# A minibinder at the phenylalanine loop of eS24

A loop phenylalanine, with a second one immediately beside it, is the most distinctive residue of this site on the archaeal small ribosomal subunit protein eS24. A script mutated a 93-residue minibinder against it, making each step on the running best. All structures and binding effects here were inferred by computation, and none was observed in an experiment.

Target sequence: MMEVKLVSRSKNPFFNREEVEFVVEHEGEGTPNRVEVRRKLAALLNVSLDQVFIRKIETEYGVGQSKGVARVYSSKDVALQIEPDYLINRNLGDESKGAA

Starting binder: DEDEEEEDEGEDAKAAKKSAKSIRIGRKYFRKLMKIEEAMQMAKKSGDKKMTRKLVKELMKLRKDLRKESFISGSIFKQLMNAIRLLIKALLQ

Here is the predicted structure of the unmutated complex.
């Protein structure tokens, strides 16, 4: 249904994380579901879901494609110390909506 | 059991609130440092030595302010101090 492809990975030495660029191909669908995208990124990066924090997804008009940027931390604890609350809530809060 | 800092009602509720405050204060500093890193990349690209000096002064002020923080955990403090150190080093290259 939806495909996620990694475009780049680079280290940020100042904040002990990786910066990841990705593309979402979602032909015939609207804005990509962030929870599903995050799950696919975690699988592609071979890391735990709670290590991946999507910064933004921007849909490109006319092509059924979106570009995104994510940050990958070595653990959830590191991410919680660095990421601002709104990104934590956006990434982890969406996870709690679908499950108990 | 080597690591038993699970939440206990009562006294550990106070520790959890203190930890949350520490994280909130730490994120304020991280946000400022991330903006300084962005400005550093621009200043290095353009060769703007005035901006470079300004950023170093700003980092030294943040370091001084961080040392005065009463509620920041040792782990967050170490990460912030390391980021400040690396940024100053990068600016002086």
């Amino acid at each position: 249904m939806m495909e996620v492809k990694l475009v780049s990975r680079s280290k940020n030495p100042f904040f002990n994380r990786e910066e990841v660029e990705f593309v979402v191909e979602h032909e015939g669908e609207g804005t990509p579901n962030r929870v599903e995208v995050r799950r696919k990124l975690a699988a592609l990066l071979n890391v735990s879901l709670d290590q991946v924090f999507i910064r933004k997804i921007e849909t490109e008009y006319g092509v059924g494609q979106s570009k995104g940027v994510a940050r990958v931390y070595s653990s959830k604890d590191v991410a919680l110390q660095i990421e601002p609350d709104y990104l934590i809530n956006r990434n982890l809060g969406d996870e709690s909506k679908g499950a108990a | 059991d080597e690591d038993e800092e699970e939440e206990d009602e009562g006294e550990d509720a106070k520790a959890a609130k203190k930890s949350a405050k520490s994280i909130r204060i730490g994120r304020k500093y991280f946000r400022k440092l991330m903006k300084i890193e962005e400005a550093m990349q621009m200043a290095k690209k353009s060769g703007d030595k005035k901006m470079t000096r300004k950023l170093v002064k700003e980092l030294m002020k943040l370091r001084k302010d961080l040392r005065k923080e009463s509620f920041i955990s040792g782990s967050i403090f170490k990460q912030l101090m390391n980021a400040i150190r690396l940024l100053i080093k990068a600016l002086l290259q």

At the start, binder helices 1 and 3 gathered around the two phenylalanines, target F14 and F15, and also reached a second stretch of the target, from L80 to D85.

## The phenylalanine pair and target Q81

The first step was E to R at position 37, in helix 1, where the glutamate lay against target F14 and F15. The prediction: a far worse binder. The variant could not be placed reliably on the target, perhaps because of arginine's greater length or reversed charge.

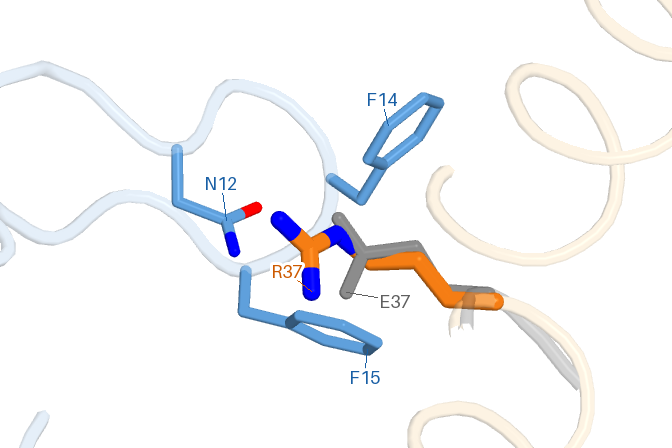
E to R at position 37, laid onto the earlier design's pose, with the old side chain gray, the new one orange and target N12, F14 and F15 blue. Only one of the repeated predictions is pictured each time, with dashes for its possible hydrogen bonds; the text counts only contacts that most of the models share.

Q to M at position 79, in helix 3, replaced a glutamine that hydrogen-bonded to target Q81. Introduced into the binder, it gave an improved predicted affinity and was carried forward. Methionine packed against Q81 instead, which suggests that covering this residue was worth more than a hydrogen bond competing with water.

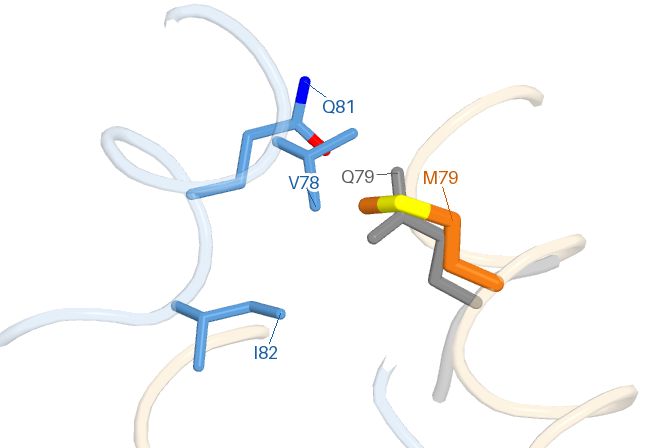
Q to M at position 79, with target V78, Q81 and I82.

L to Y at position 87 changed a helix 3 leucine resting on target F14. Against the running best, the variant was predicted to bind far more weakly. No dependable binding pose emerged, and the rigid ring and its hydroxyl may have fitted poorly in leucine's space.

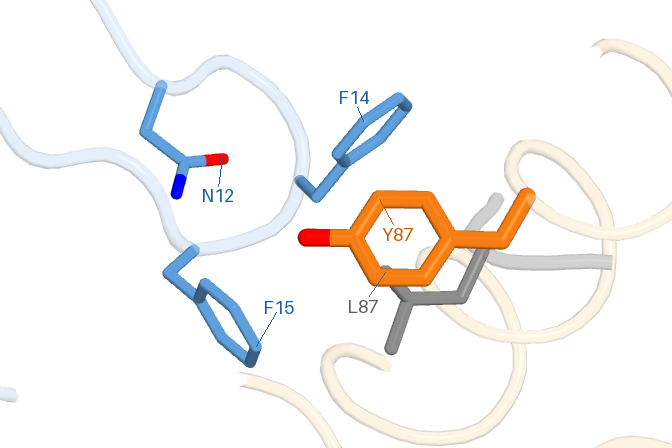
L to Y at position 87, with target N12, F14 and F15.

M to P at position 40 altered a helix 1 contact with target F14. It seemed to diminish computed affinity sharply, and the binder's placement became uncertain. Proline lacks a backbone amide hydrogen, so it probably disturbed the helix as well as removing methionine's packing.

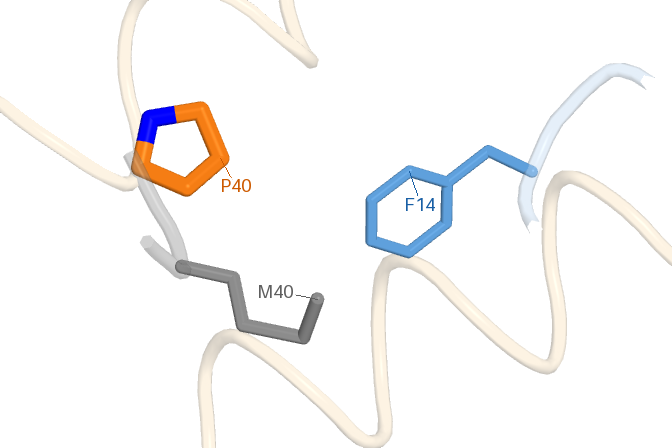
M to P at position 40, with target F14.

I to N at position 76 replaced a helix 3 isoleucine that only grazed target Q81. The sequence containing it was predicted to bind about as tightly as before, and isoleucine stayed. Asparagine did settle against Q81, but that contact apparently added little.

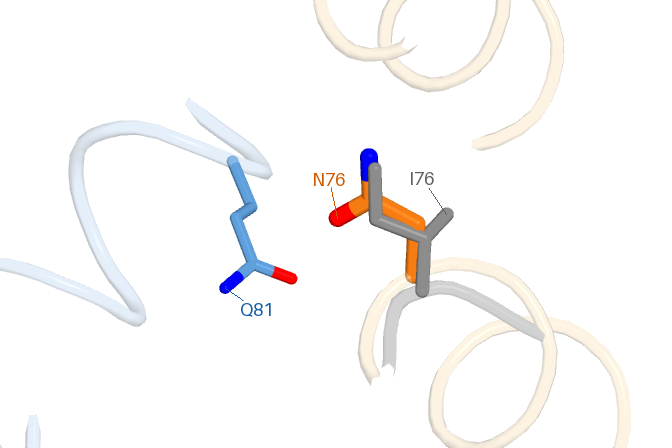
I to N at position 76, with target Q81.

## Around target F15

Consider M to E at position 34, where the helix 1 methionine touched target F15 and I82. It helped modelled binding, and the variant became the running best. Glutamate kept the F15 contact and formed salt bridges with target R17 and R71, while binder R31 gained a hydrogen bond to the backbone of target I82. The likely advantage was that one side chain could lay its methylenes against the ring and offer its charge to the arginines.

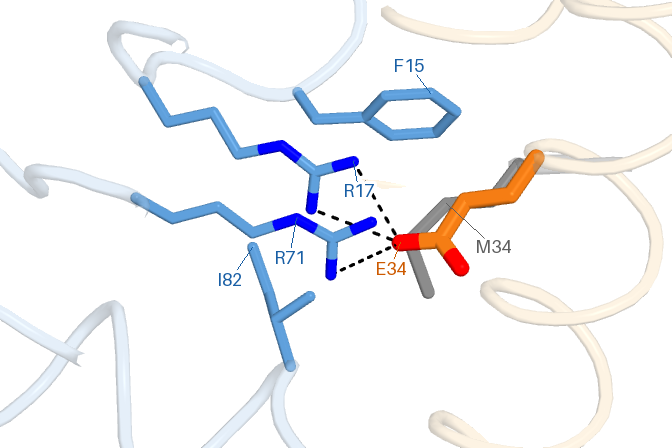
M to E at position 34, with target F15, R17, R71 and I82.

A to F at position 83 enlarged a helix 3 alanine that sat against target F15. The computed result: a much worse binder. The new ring touched target F14, F15 and I82. Binder R27 and M79 picked up target I82, and binder L87 picked up F15, but M79 lost target Q81. Despite the added contacts, the ring may have wedged a close-fitting interface into a poorer arrangement.

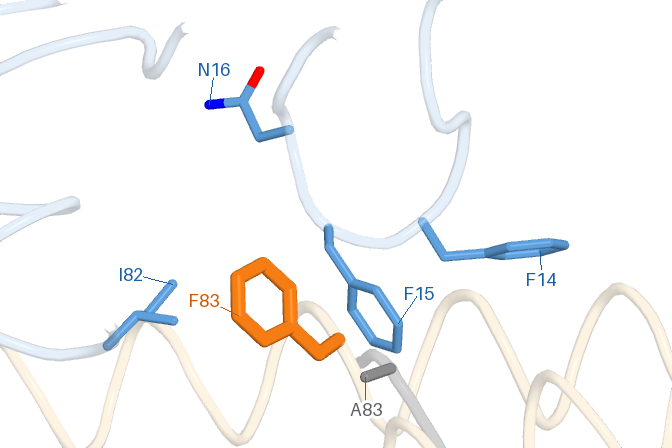
A to F at position 83, with target F14, F15, N16 and I82.

## The target's L80 to D85 stretch and the flank of F14

R to Y at position 27 replaced a helix 1 arginine that hydrogen-bonded to the backbone of target L80 and E83 and made a salt bridge with D85. With tyrosine in the binder, predicted affinity was severely compromised. The complex had no convincing pose, plausibly because a neutral ring with one hydroxyl could not sustain that polar network.

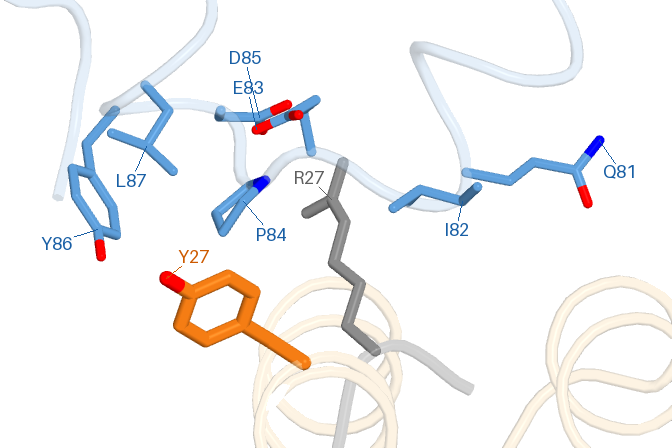
R to Y at position 27, with target residues Q81 through L87.

I to M at position 76 returned to the isoleucine, which by now rested against target Q81. Compared with the running best, this variant was expected to bind more weakly. Methionine also touched Q81, and binder R27 gained contact with target I82, so the contacts did not explain the loss.

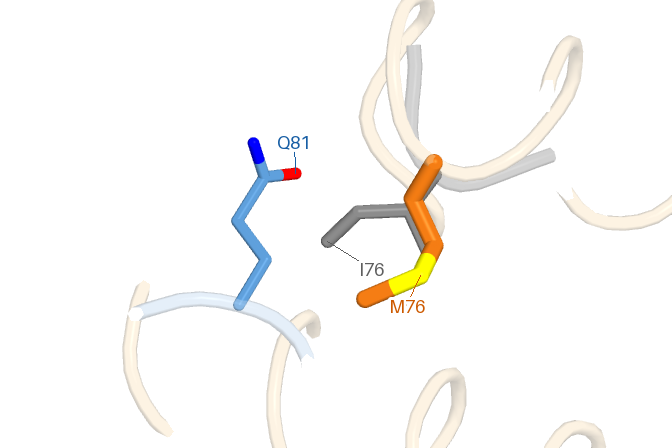
I to M at position 76, with target Q81.

L to V at position 86 shortened a helix 3 side chain lying on target F14. It appeared to reduce predicted affinity greatly. Valine still met F14, and binder S75 gained a hydrogen bond to target Q81, but binder R31 lost its bond to the target I82 backbone. A shorter, beta-branched residue may have shifted the way the whole binder sat.

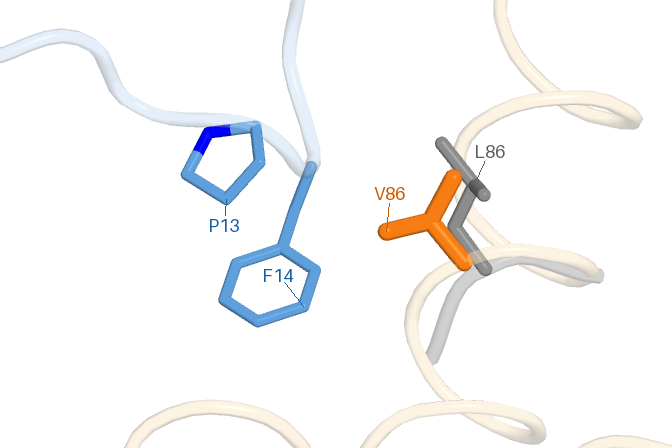
L to V at position 86, with target P13 and F14.

R to K at position 27 exchanged the arginine that held target D85 and the backbone of L80 and E83. The lysine sequence bound more tightly in the model and became the running best. Lysine kept all those interactions and added packing against target Q81 and E83, while binder R31 came to rest on target P84. Taken with the tyrosine result, this suggests that positive charge mattered and that the smaller cation fitted more closely.

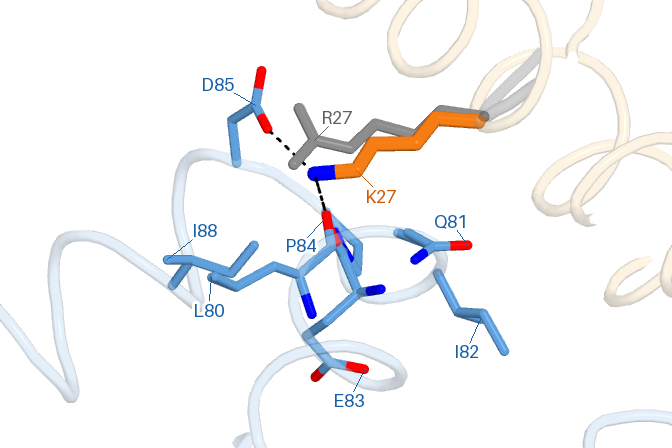
R to K at position 27, with target L80, Q81, E83, P84 and D85.

Take L to W at position 87, again the leucine on target F14. It badly hurt predicted binding and left no trustworthy pose. Like tyrosine, tryptophan was probably too bulky for this spot.

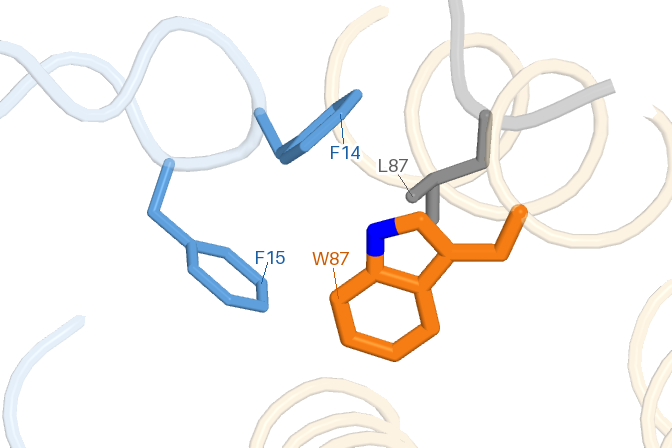
L to W at position 87, with target F14 and F15.

## The target's arginines and the neighbouring rings

E to F at position 34 replaced the glutamate that touched target F15 and paired with R17 and R71. The prediction: a worse binder. Phenylalanine contacted target F15, I82 and P84, and binder M79 reached I82, but the salt bridges vanished and binder R31 left P84. Extra nonpolar contact apparently did not repay the lost charge pairing.

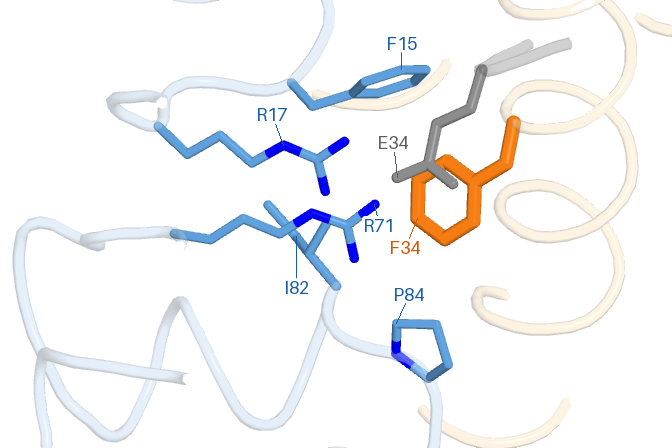
E to F at position 34, with target F15, R17, R71, I82 and P84.

E to Q at position 34 put a neutral amide in place of the same glutamate, beside target F15, R17 and R71. It gave a reduced computed affinity. Glutamine kept the F15 contact and hydrogen-bonded to both arginines, though binder R31 again lost target P84. Because the two side chains are so alike in shape, this was the clearest sign that the negative charge itself contributed.

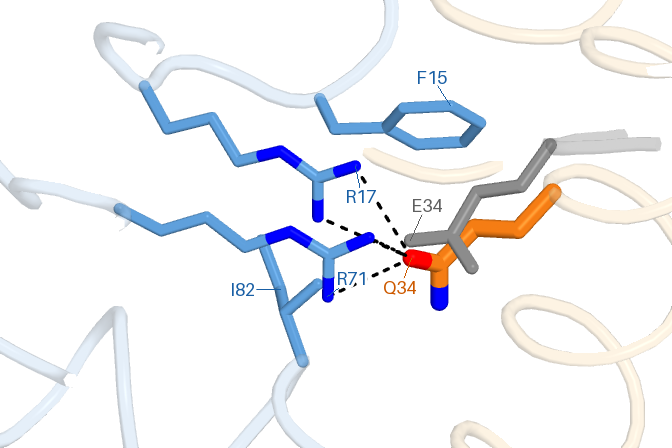
E to Q at position 34, with target F15, R17, R71 and I82.

L to S at position 87 swapped the leucine against target F14 for a small polar residue. Set beside the running best, the variant was predicted to bind much more weakly, and its position on the target was unresolved. With both larger and smaller replacements disfavored, the position seemed to need leucine's size and nonpolar character together.

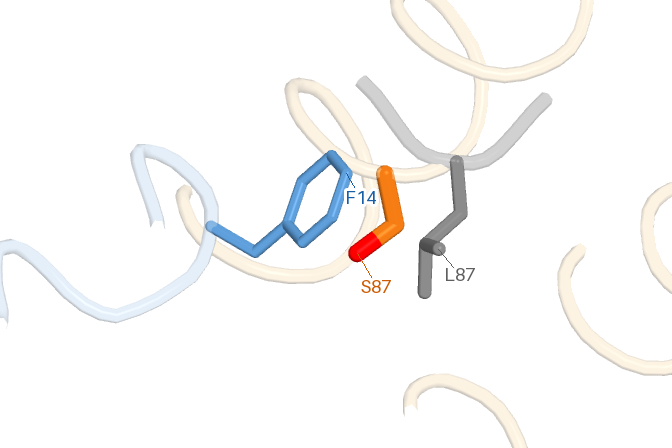
L to S at position 87, with target F14.

R to A at position 31 trimmed a helix 1 arginine that bonded to the target I82 backbone and leaned on P84, but also lay near the like charges of target R17 and R71. The mutation seemed to lower modelled affinity. Alanine made no lasting target contact, and binder A83 lost target F15. The arginine's interactions presumably outweighed any repulsion.

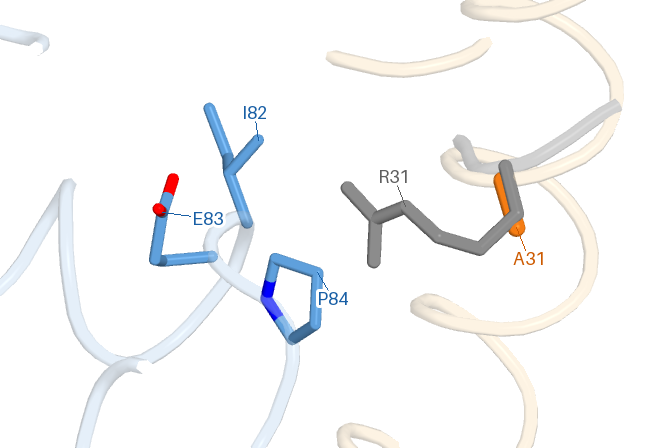
R to A at position 31, with target I82, E83 and P84.

E to R at position 37 came up again on the updated running best, where the glutamate still lay across target F14 and F15. This sequence was computed to bind far more loosely. Arginine touched both rings this time, while binder R31 lost target P84. That hardly explained so large a drop, though adding positive charge to a face that met target arginines may have contributed.

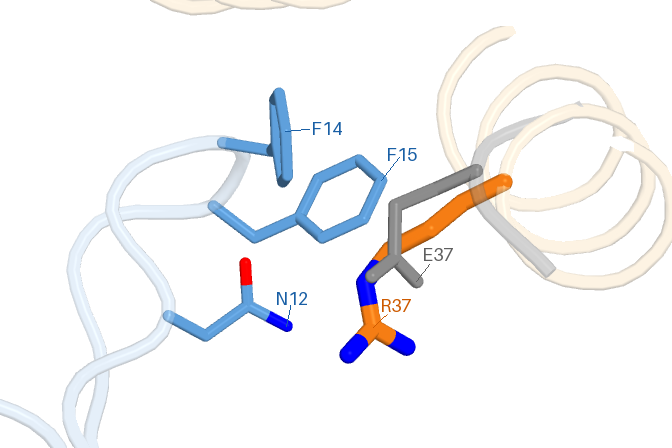
E to R at position 37, with target N12, F14 and F15.

## The interface as a whole

The best design carried Q to M at position 79, M to E at position 34 and R to K at position 27. It was predicted to bind far better than the start, with a confidently modelled interface.

Final binder: DEDEEEEDEGEDAKAAKKSAKSIRIGKKYFRKLEKIEEAMQMAKKSGDKKMTRKLVKELMKLRKDLRKESFISGSIFKMLMNAIRLLIKALLQ

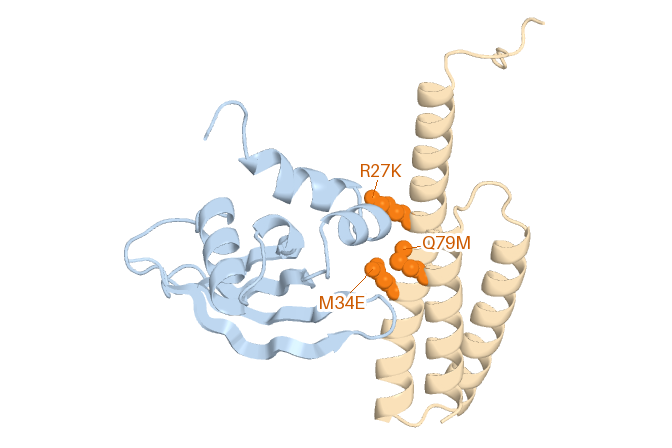
The whole final complex, with the target pale blue, the binder pale orange and the side chains that differ from the start as orange spheres.

The predictions favored a close, largely nonpolar fit around the target's phenylalanines. Binder M40, L86, L87 and A90 surrounded F14, binder F30, L33 and A83 met F15, and binder E37 spanned both, although positions 30, 33 and 90 were never varied. Among the residues tried, the preference was for leucine at 86 and 87, methionine at 40, a small side chain at 83 and glutamate at 37.

Around that core, the predictions favored complementary charges: glutamate at 34 for target R17 and R71, and a cation at 27, preferably lysine, for target D85 and the nearby backbone. They also preferred arginine at 31 against target I82 and P84, and methionine at 79 over target Q81. Position 76 tolerated asparagine but did less well with methionine.

On these predictions, a binder should avoid aromatic rings at 27, 34, 83 and 87, shortened side chains at 31, 86 and 87, proline at 40, arginine at 37 and loss of the negative charge at 34.